Target, a cytoplasmic-like histidine--tRNA ligase from Neognathae (possibly a single domain): MSCVFPRGRSLPPARLSPQAAGEKVRATETEVLVATPQKHLLTARLKLISELWDAGIKAEMLYKKDPKLLKQLQYCEDTGIPLAAIVGEQELTDGVVKLRDVATREEVDIPREKLVAEIRRRLAP

Starting nanobody (VHH): EVQLVESGGGLVQPGGSLTLSCAASGSTSNIEYMAWYRQAPGKKRELVAGIAIDGLTAYADSVKGRFTISRDNAKNSVYLQMNSLRAEDTAVYYCAVRKQGSPGRRHWGQGTLVTVSS

The two are predicted to dock like this:
């Protein structure tokens, strides 16, 4: 029962999704989802999201103990959250956060100290 | 609206212990997450420990192994057991909650002062 990689047409482009008409009602005002790909990283999620909240960013995270990264990204797509801030063990070691544009699926590693500024830049008109 | 009341702060010698309490009242049915933060003079407020409604806990590295967060669902209360206290633990400790559907917003108590001094 593995569906991690559906036959290659529903993950990369949004053109064939139910949102192909460009009409999506956002279910939330959330701007950034903070996500972790590995188990036992709840502390890391909480530390990062607290920094974003201190900066006034409308950030959320899933409060499940072991959310799969794919499910976290699918949640962003389903609810209209535009950005995901992804931090795993490697990112913690490197002092970066992987910032993902949910619509384009582009990912860029952003130094932790520059993350808030980059998020604000991407959310600005 | 939710109201939060902290208690249990005080003066304690290094190596001592304190238990902080925070009781939530009012609109408590959609609380997803309760946490303790602290702020020392001249420093930014930092996460100390958090607990989700399903009991999942998290701790700042600086307190792991010394502090324990717990909750009492029947009383809508969260506790912070602080052991092996150090001078650098001196701060105002704030209780905070997150409610479902309130992105980016935390509800805060007024804080309780913990002073660790000889």
């Amino acid at each position: 029962m593995s569906c991690v990689f559906p036959r290659g047409r529903s993950l990369p482009p949004a053109r064939l999704s139910p949102q192909a008409a460009g009409e999506k009602v956002r279910a939330t005002e959330t701007e950034v989802l903070v996500a972790t790909p590995q188990k036992h990283l709840l502390t890391a999620r909480l530390k990062l999201i607290s920094e974003l909240w201190d900066a006034g960013i409308k950030a959320e995270m899933l409060y499940k103990k072991d959310p799969k990264l794919l499910k976290q990204l699918q949640y962003c797509e389903d609810t209209g959250i535009p950005l995901a801030a992804i931090v795993g063990e490697q990112e913690l070691t490197d002092g970066v956060v992987k910032l993902r544009d949910v619509a384009t699926r582009e990912e860029v590693d952003i130094p932790r100290e520059k993350l808030v500024a980059e998020i604000r830049r991407r959310l600005a008109p | 609206e939710v109201q939060l009341v902290e208690s249990g702060g005080g003066l304690v010698q290094p190596g001592g212990s304190l238990t902080l309490s925070c009781a939530a009242s009012g609109s408590t049915s959609n609380i997803e997450y309760m946490a303790w933060y602290r702020q020392a003079p001249g420093k930014k407020r930092e996460l100390v420990a958090g607990i989700a409604i399903d009991g999942l806990t998290a701790y700042a590295d600086s307190v792991k192994g010394r502090f324990t967060i717990s909750r009492d669902n029947a009383k809508n209360s969260v506790y912070l057991q602080m052991n092996s206290l150090r001078a650098e633990d001196t701060a105002v400790y704030y209780c905070a909650v997150r409610k479902q559907g309130s992105p980016g917003r935390r509800h805060w108590g007024q804080g309780t002062l913990v002073t660790v001094s000889s």

The site centres on a target helix carrying L42, T43, L46, I49, S50, W53 and D54. Beside it runs a loop from G56 to K65, with target E29, T30, K39 and Y75 around the edges. The nanobody meets this surface with all three CDRs and part of its framework. Numbering is sequential along each chain and follows no antibody scheme. Every structure and binding effect described here is predicted by computation, not measured.

## Round 1: L56K

Binder L56, in CDR2, rests against target L42 and K65. With lysine there, the design ranks worse and has no reliable pose. A positive charge probably sits badly so near target K65.

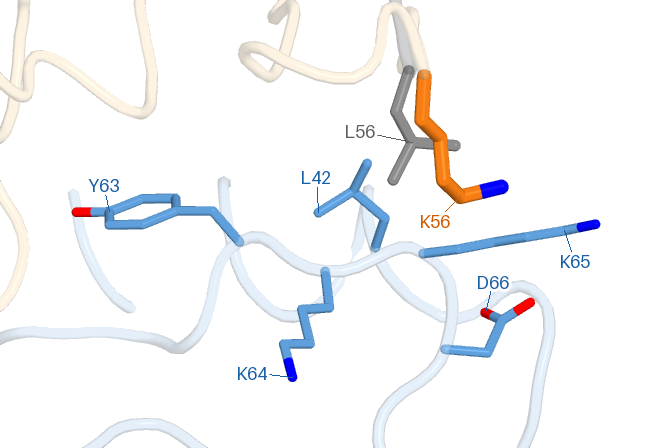
L56K near target L42, Y63 and K65, with the old side chain gray, the new one orange and target residues blue. Only one of the repeated predictions is pictured each time, with dashes for its possible hydrogen bonds; a bond that most other predictions lack is treated as absent in the text.

## Round 2: A52Y

A52 in CDR2 just grazes target Y63. The mutation to tyrosine is predicted to impair binding. The nanobody can no longer be placed with confidence, perhaps because the ring needs more room than this spot offers.

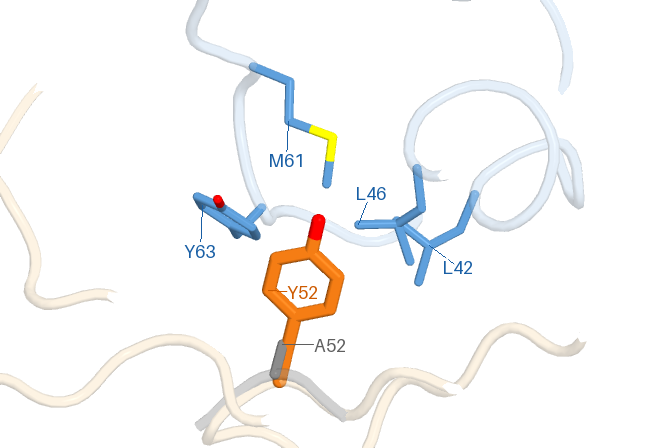
A52Y laid onto the earlier pose, with target L42, L46, M61 and Y63.

## Round 3: A58V

The methyl group of A58, also in CDR2, lies against target L42 and T43. Predicted affinity is lower with valine. No dependable pose emerges, and a branched side chain may be too bulky this close to the helix.

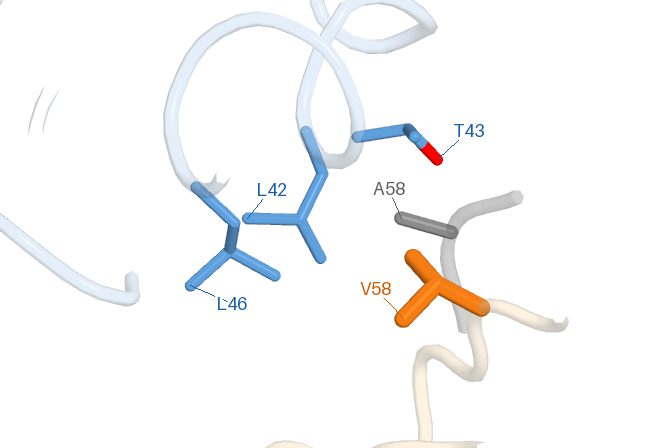
A58V beside target L42, T43 and L46.

## Round 4: S102Y and R106F

Both mutations put aromatic rings into CDR3. Binder S102 brushes target E60, while R106 leans on target W53 and forms a salt bridge with target D54. Predicted binding is reduced. The pose is uncertain, and either the added bulk or the removed charge could be responsible.

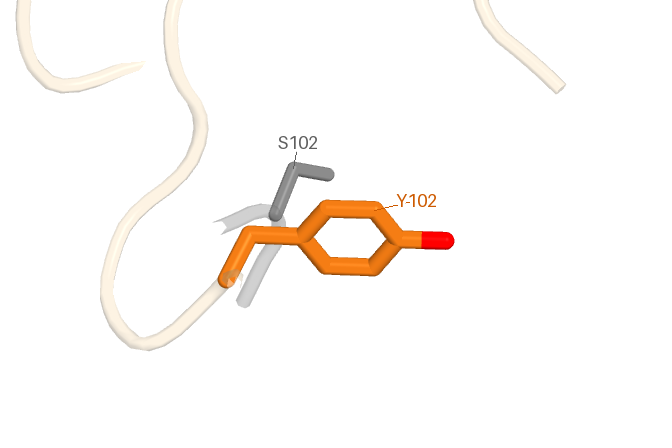
S102Y, with no target residue close enough to draw.

## Round 5: E32L and R98S

E32 in CDR1 touches target Y63 and sits near the like charge of target E60. R98 in CDR3 pairs with that same glutamate and contacts target W53. Predicted binding is essentially unchanged, so the starting sequence remains the working design.

Binder L32 keeps the contact with target Y63, S98 hardly reaches target W53, and binder P103 leaves target E60. Relief of a repulsion may offset the loss of a salt bridge.

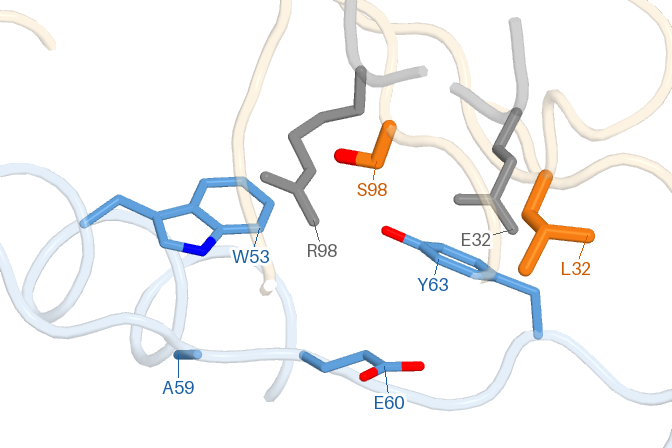
R98S and E32L with target W53, A59, E60 and Y63.

## Round 6: Y33M and R106G

Y33 in CDR1 lies against target L46 and Y63, and binder R106 engages target W53 and D54. With methionine and glycine in their places, the modelled interaction gets much stronger. Both mutations enter the working design.

M33 keeps the tyrosine's partners and adds target L42, while G106 only skims target W53. Binder Y37 moves its hydrogen bond from target S50 to the backbone of target L46. Binder L47 meets target T43, and R98 takes over from P103 in packing against target E60. A flexible methionine and a slimmer CDR3 may let the framework settle against the helix, though neither mutation can be credited alone.

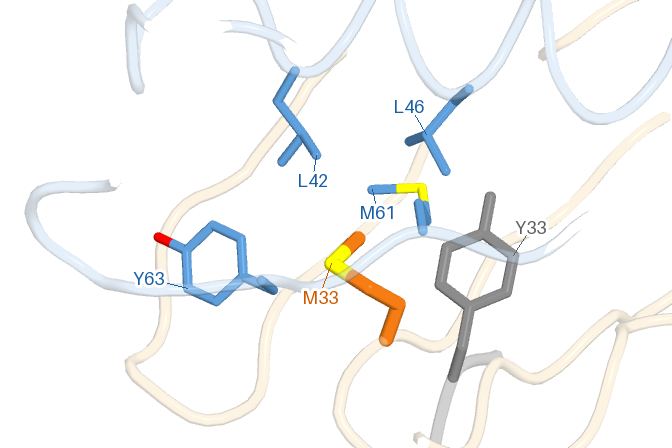
Y33M among target L42, L46, M61 and Y63.

## Round 7: G101T

The backbone of G101 in CDR3 hydrogen-bonds to target E60 and Y75. The threonine variant ranks far worse than the working design. The pose shifts, and T101 holds no lasting contact. Glycine probably permits a backbone shape or a close approach that threonine cannot match.

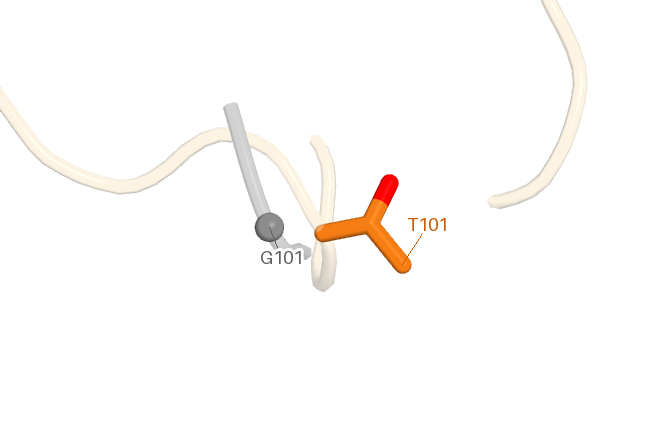
G101T, with the old binder laid onto the new pose and no target residue near enough to draw.

## Round 8: G106V

Binder G106 has only a glancing contact with target W53. Valine lowers predicted affinity sharply. V106 does press against the tryptophan, but the nanobody moves and its L47 loses target T43. The local contact seems to come at the expense of the overall fit.

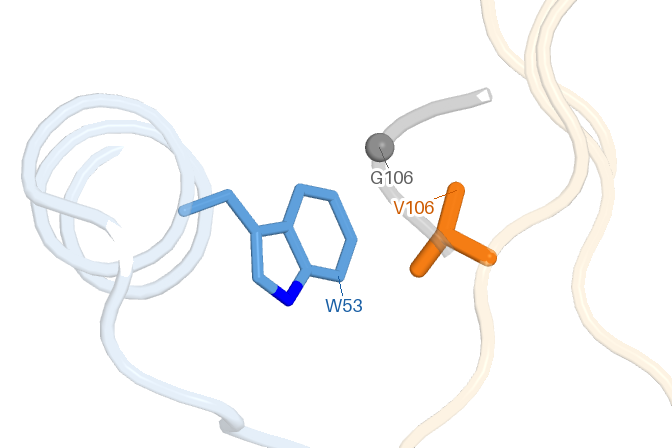
G106V and target W53, with the old binder laid onto the new pose.

## Round 9: M33Y and G104S

Binder M33 spans target L42, L46 and Y63. G104 in CDR3 uses its backbone to hydrogen-bond to target W53 and to the backbone of target A59. Together, the mutations make the modelled interaction much weaker.

Y33 reaches only target Y63, and S104 loses both hydrogen bonds. Each position gives up contacts, so both plausibly contribute.

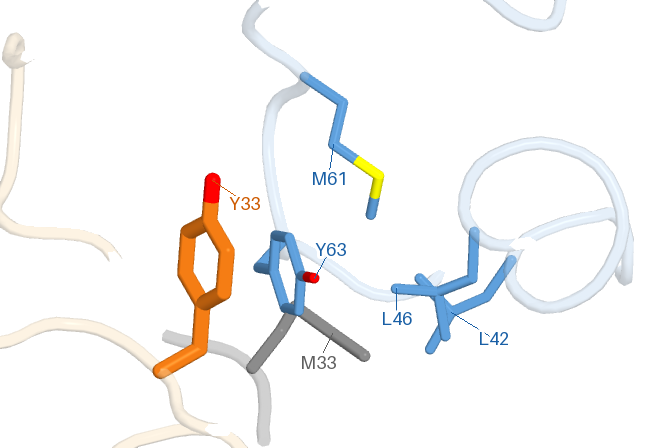
M33Y with target L42, L46, M61 and Y63.

## Round 10: A58H

Histidine replaces the CDR2 alanine that sits against target L42 and T43. Predicted binding is greatly reduced. As with valine, no trustworthy pose results, which suggests that only a small side chain fits here.

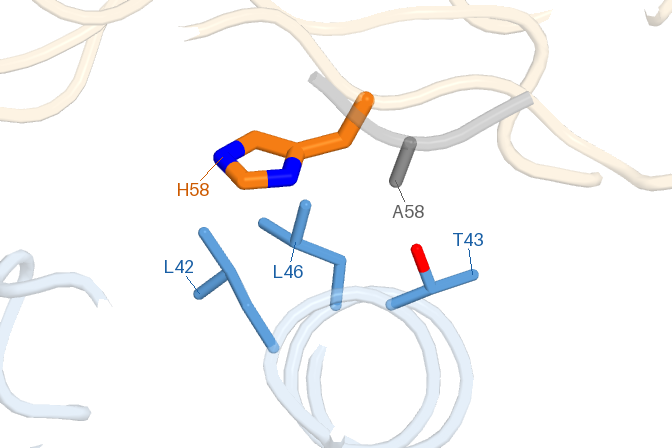
A58H next to target L42, T43 and L46.

## Round 11: D54I and G104A

The binder's D54, in CDR2, forms a salt bridge with target K39 and both touches and hydrogen-bonds to target Y63. Binder G104 makes its backbone bonds to target W53 and A59. This variant ranks far worse.

I54 has no stable partner, whereas A104 keeps both bonds and rests on target W53. That points toward the lost aspartate as the main cost, although the mutations are not tested separately.

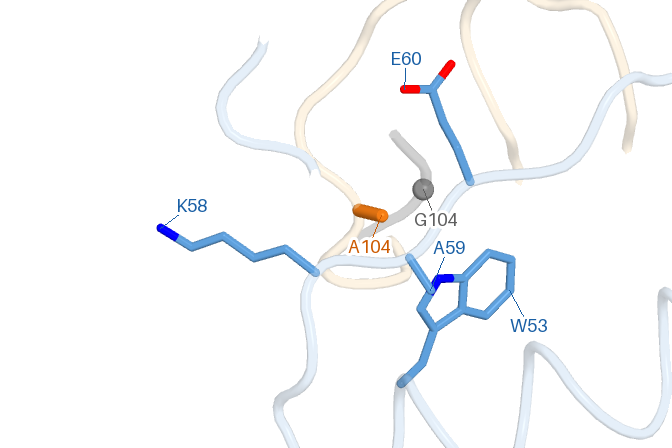
G104A with target W53, K58, A59 and E60.

## Round 12: D54K and G104S

The same binder positions change: D54, the partner of target K39 and Y63, and G104, bonded to target W53 and A59. Predicted affinity is lower.

K54 finds no steady contact, S104 touches target W53 without either hydrogen bond, and binder R98 stops packing against target E60. The missing polar contacts are a likely cause, but they do not explain why the drop is smaller than in round 11.

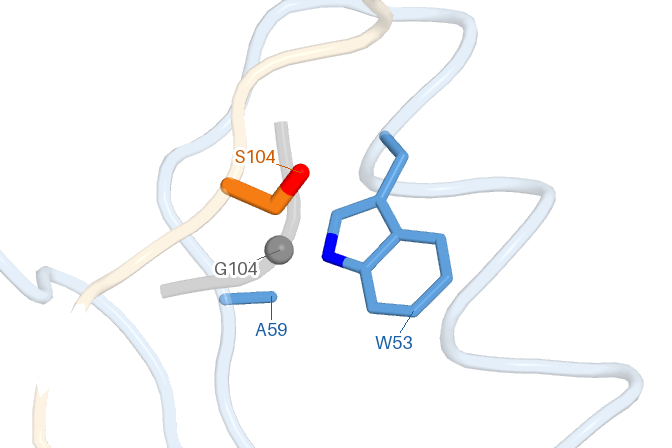
G104S beside target W53 and A59.

## Round 13: L56E

In the working design, binder L56 contacts target K39, L42 and Y63. Glutamate is predicted to improve binding, and L56E is carried forward.

E56 still lies against target L42 and Y63 and adds a hydrogen bond to the tyrosine. Given the result with lysine in round 1, a negative charge probably suits the neighbourhood of target K39 and K65, though E56 shows no salt bridge.

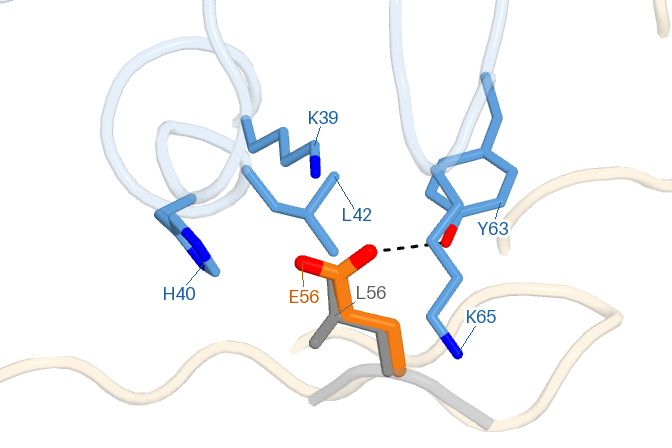
L56E among target K39, L42, Y63 and K65.

## Round 14: P103Y

P103 in CDR3 nestles against target E29, T30 and K58. The tyrosine variant ranks about the same, and proline stays.

Y103 keeps those contacts and hydrogen-bonds to target E29, while binder R98 gains a bond to the backbone of target M61. The new bonds may do little more than replace bonds to water.

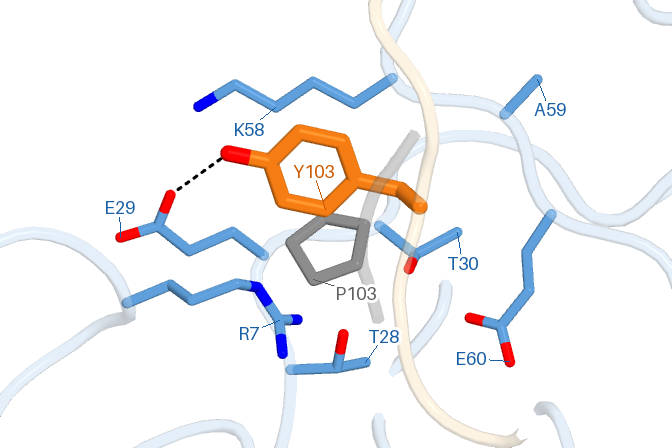
P103Y with target E29, T30, K58 and their neighbours.

## Round 15: D54L and Q100W

Binder D54 now holds target Y63 through packing and a hydrogen bond, and Q100 in CDR3 touches target L62. The pair of mutations is predicted to impair binding severely.

L54 makes no consistent contact, and W100 lies against target Y75 instead of L62. Binder M33 also loses target L42, and E56 no longer packs against target Y63. Removing the aspartate may unsettle the region around that tyrosine, but the bulky tryptophan could share the blame.

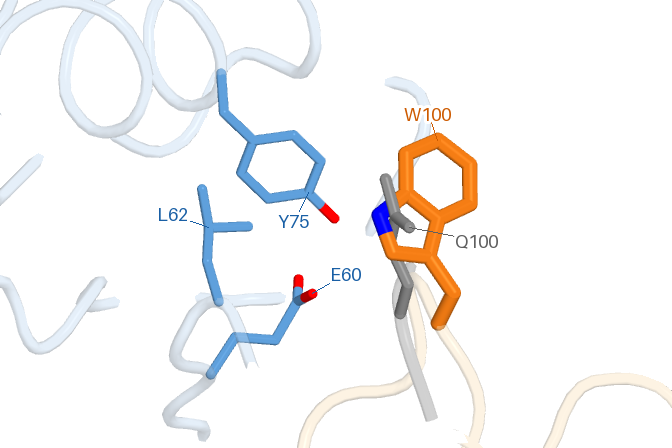
Q100W near target E60, L62 and Y75.

## Round 16: P103E and R105Y

Binder P103 sits against target E29, T30 and K58, while R105, further along CDR3, lightly touches target W53. The modelled interaction gets weaker.

E103 bonds to the backbone of target E29 but brings like charges together, and Y105 only grazes target W53 and A59. Binder R98 gains a salt bridge to target E60, yet G101 loses its bond to that residue and Q100 leaves target L62. Repulsion and lost packing probably outweigh the gains.

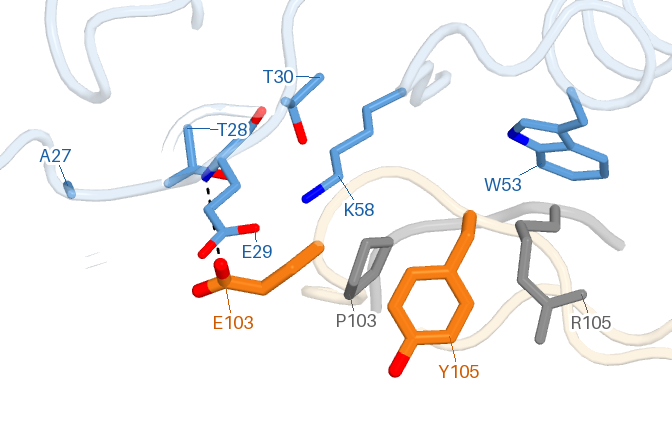
P103E and R105Y with target E29, T30, W53 and K58.

## Round 17: S102T and G106L

Both CDR3 residues have only faint contacts, S102 with target T30 and E60, and G106 with target W53. Predicted affinity is far lower after the change.

T102 has no firm contact, L106 leans on target W53, and the pose shifts. New contacts appear, including a salt bridge from binder D61 to target K47. However, binder M33 loses target L42 and L46, and Y37 loses its bond to the helix. The resemblance to round 8 suggests that hydrophobic bulk at position 106 displaces the nanobody.

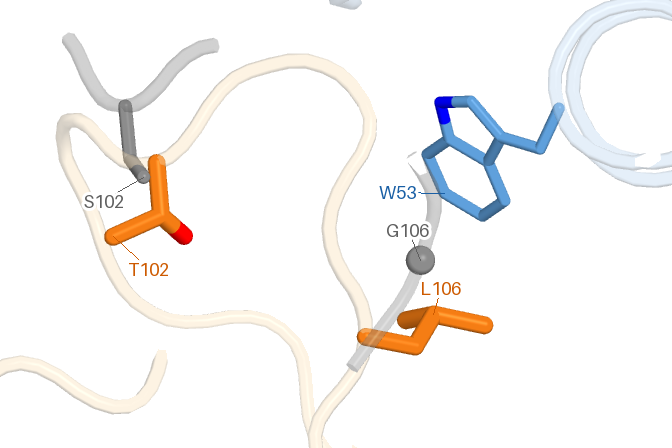
S102T and G106L with target W53, the old binder laid onto the new pose.

## Round 18: R98I

In the working design, binder R98 rests on target W53 and has no salt bridge. Predicted binding is improved with isoleucine, and the mutation is kept.

I98 contacts target L46, I49, W53 and M61, and binder E32 gains packing against target Y63. This hydrophobic patch probably suits a branched nonpolar side chain better than a charged arginine or the short serine of round 5.

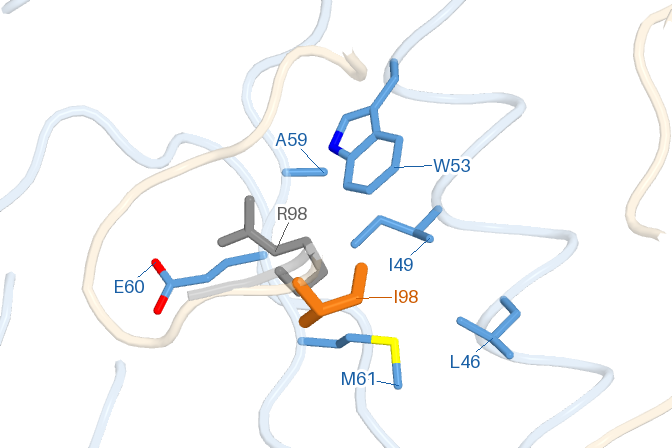
R98I among target L46, I49, W53 and M61.

## The final design

The best design carries Y33M, L56E, R98I and R106G. It ranks far better than the start, and its interface is predicted with confidence.

Final sequence: EVQLVESGGGLVQPGGSLTLSCAASGSTSNIEMMAWYRQAPGKKRELVAGIAIDGETAYADSVKGRFTISRDNAKNSVYLQMNSLRAEDTAVYYCAVIKQGSPGRGHWGQGTLVTVSS

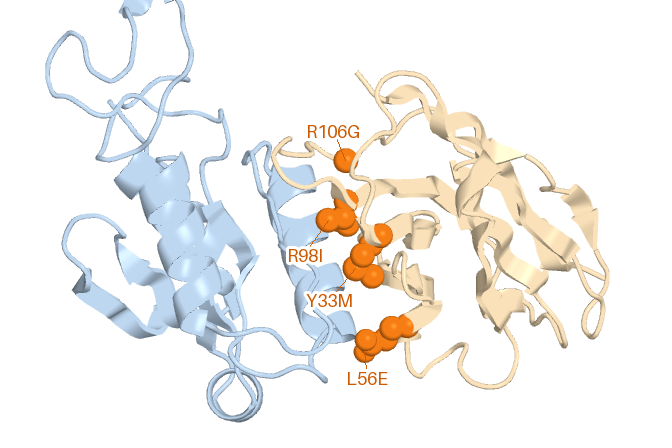
The whole final complex, with the target pale blue, the binder pale orange and the side chains that differ from the start as orange spheres.

## What this target wants from a binder

The predictions favor nonpolar side chains over the target surface formed by L42, L46, I49, W53 and M61. Isoleucine suits binder position 98, and methionine appears to suit 33, though it is only tested alongside other mutations. Framework Y37, L47 and W108 line the helix, and framework R45 pairs with target D54.

Around target Y63 and the nearby lysines, the predictions favor acidic hydrogen-bonding residues at binder positions 54 and 56. Lysine at 56 ranks worse, as does every double mutation that removes binder D54. Positions 52 and 58 do best as alanine, with larger residues leaving no reliable pose.

In CDR3, the favored designs keep glycine at 101 and 104, where the backbone hydrogen-bonds to the target, and at 106, where hydrophobic replacements accompany lower predicted affinity. Position 103 accepts proline or tyrosine, but a negative charge there, beside target E29, looks best avoided. So does any added bulk that gains a local contact while moving the nanobody out of its fit against the helix.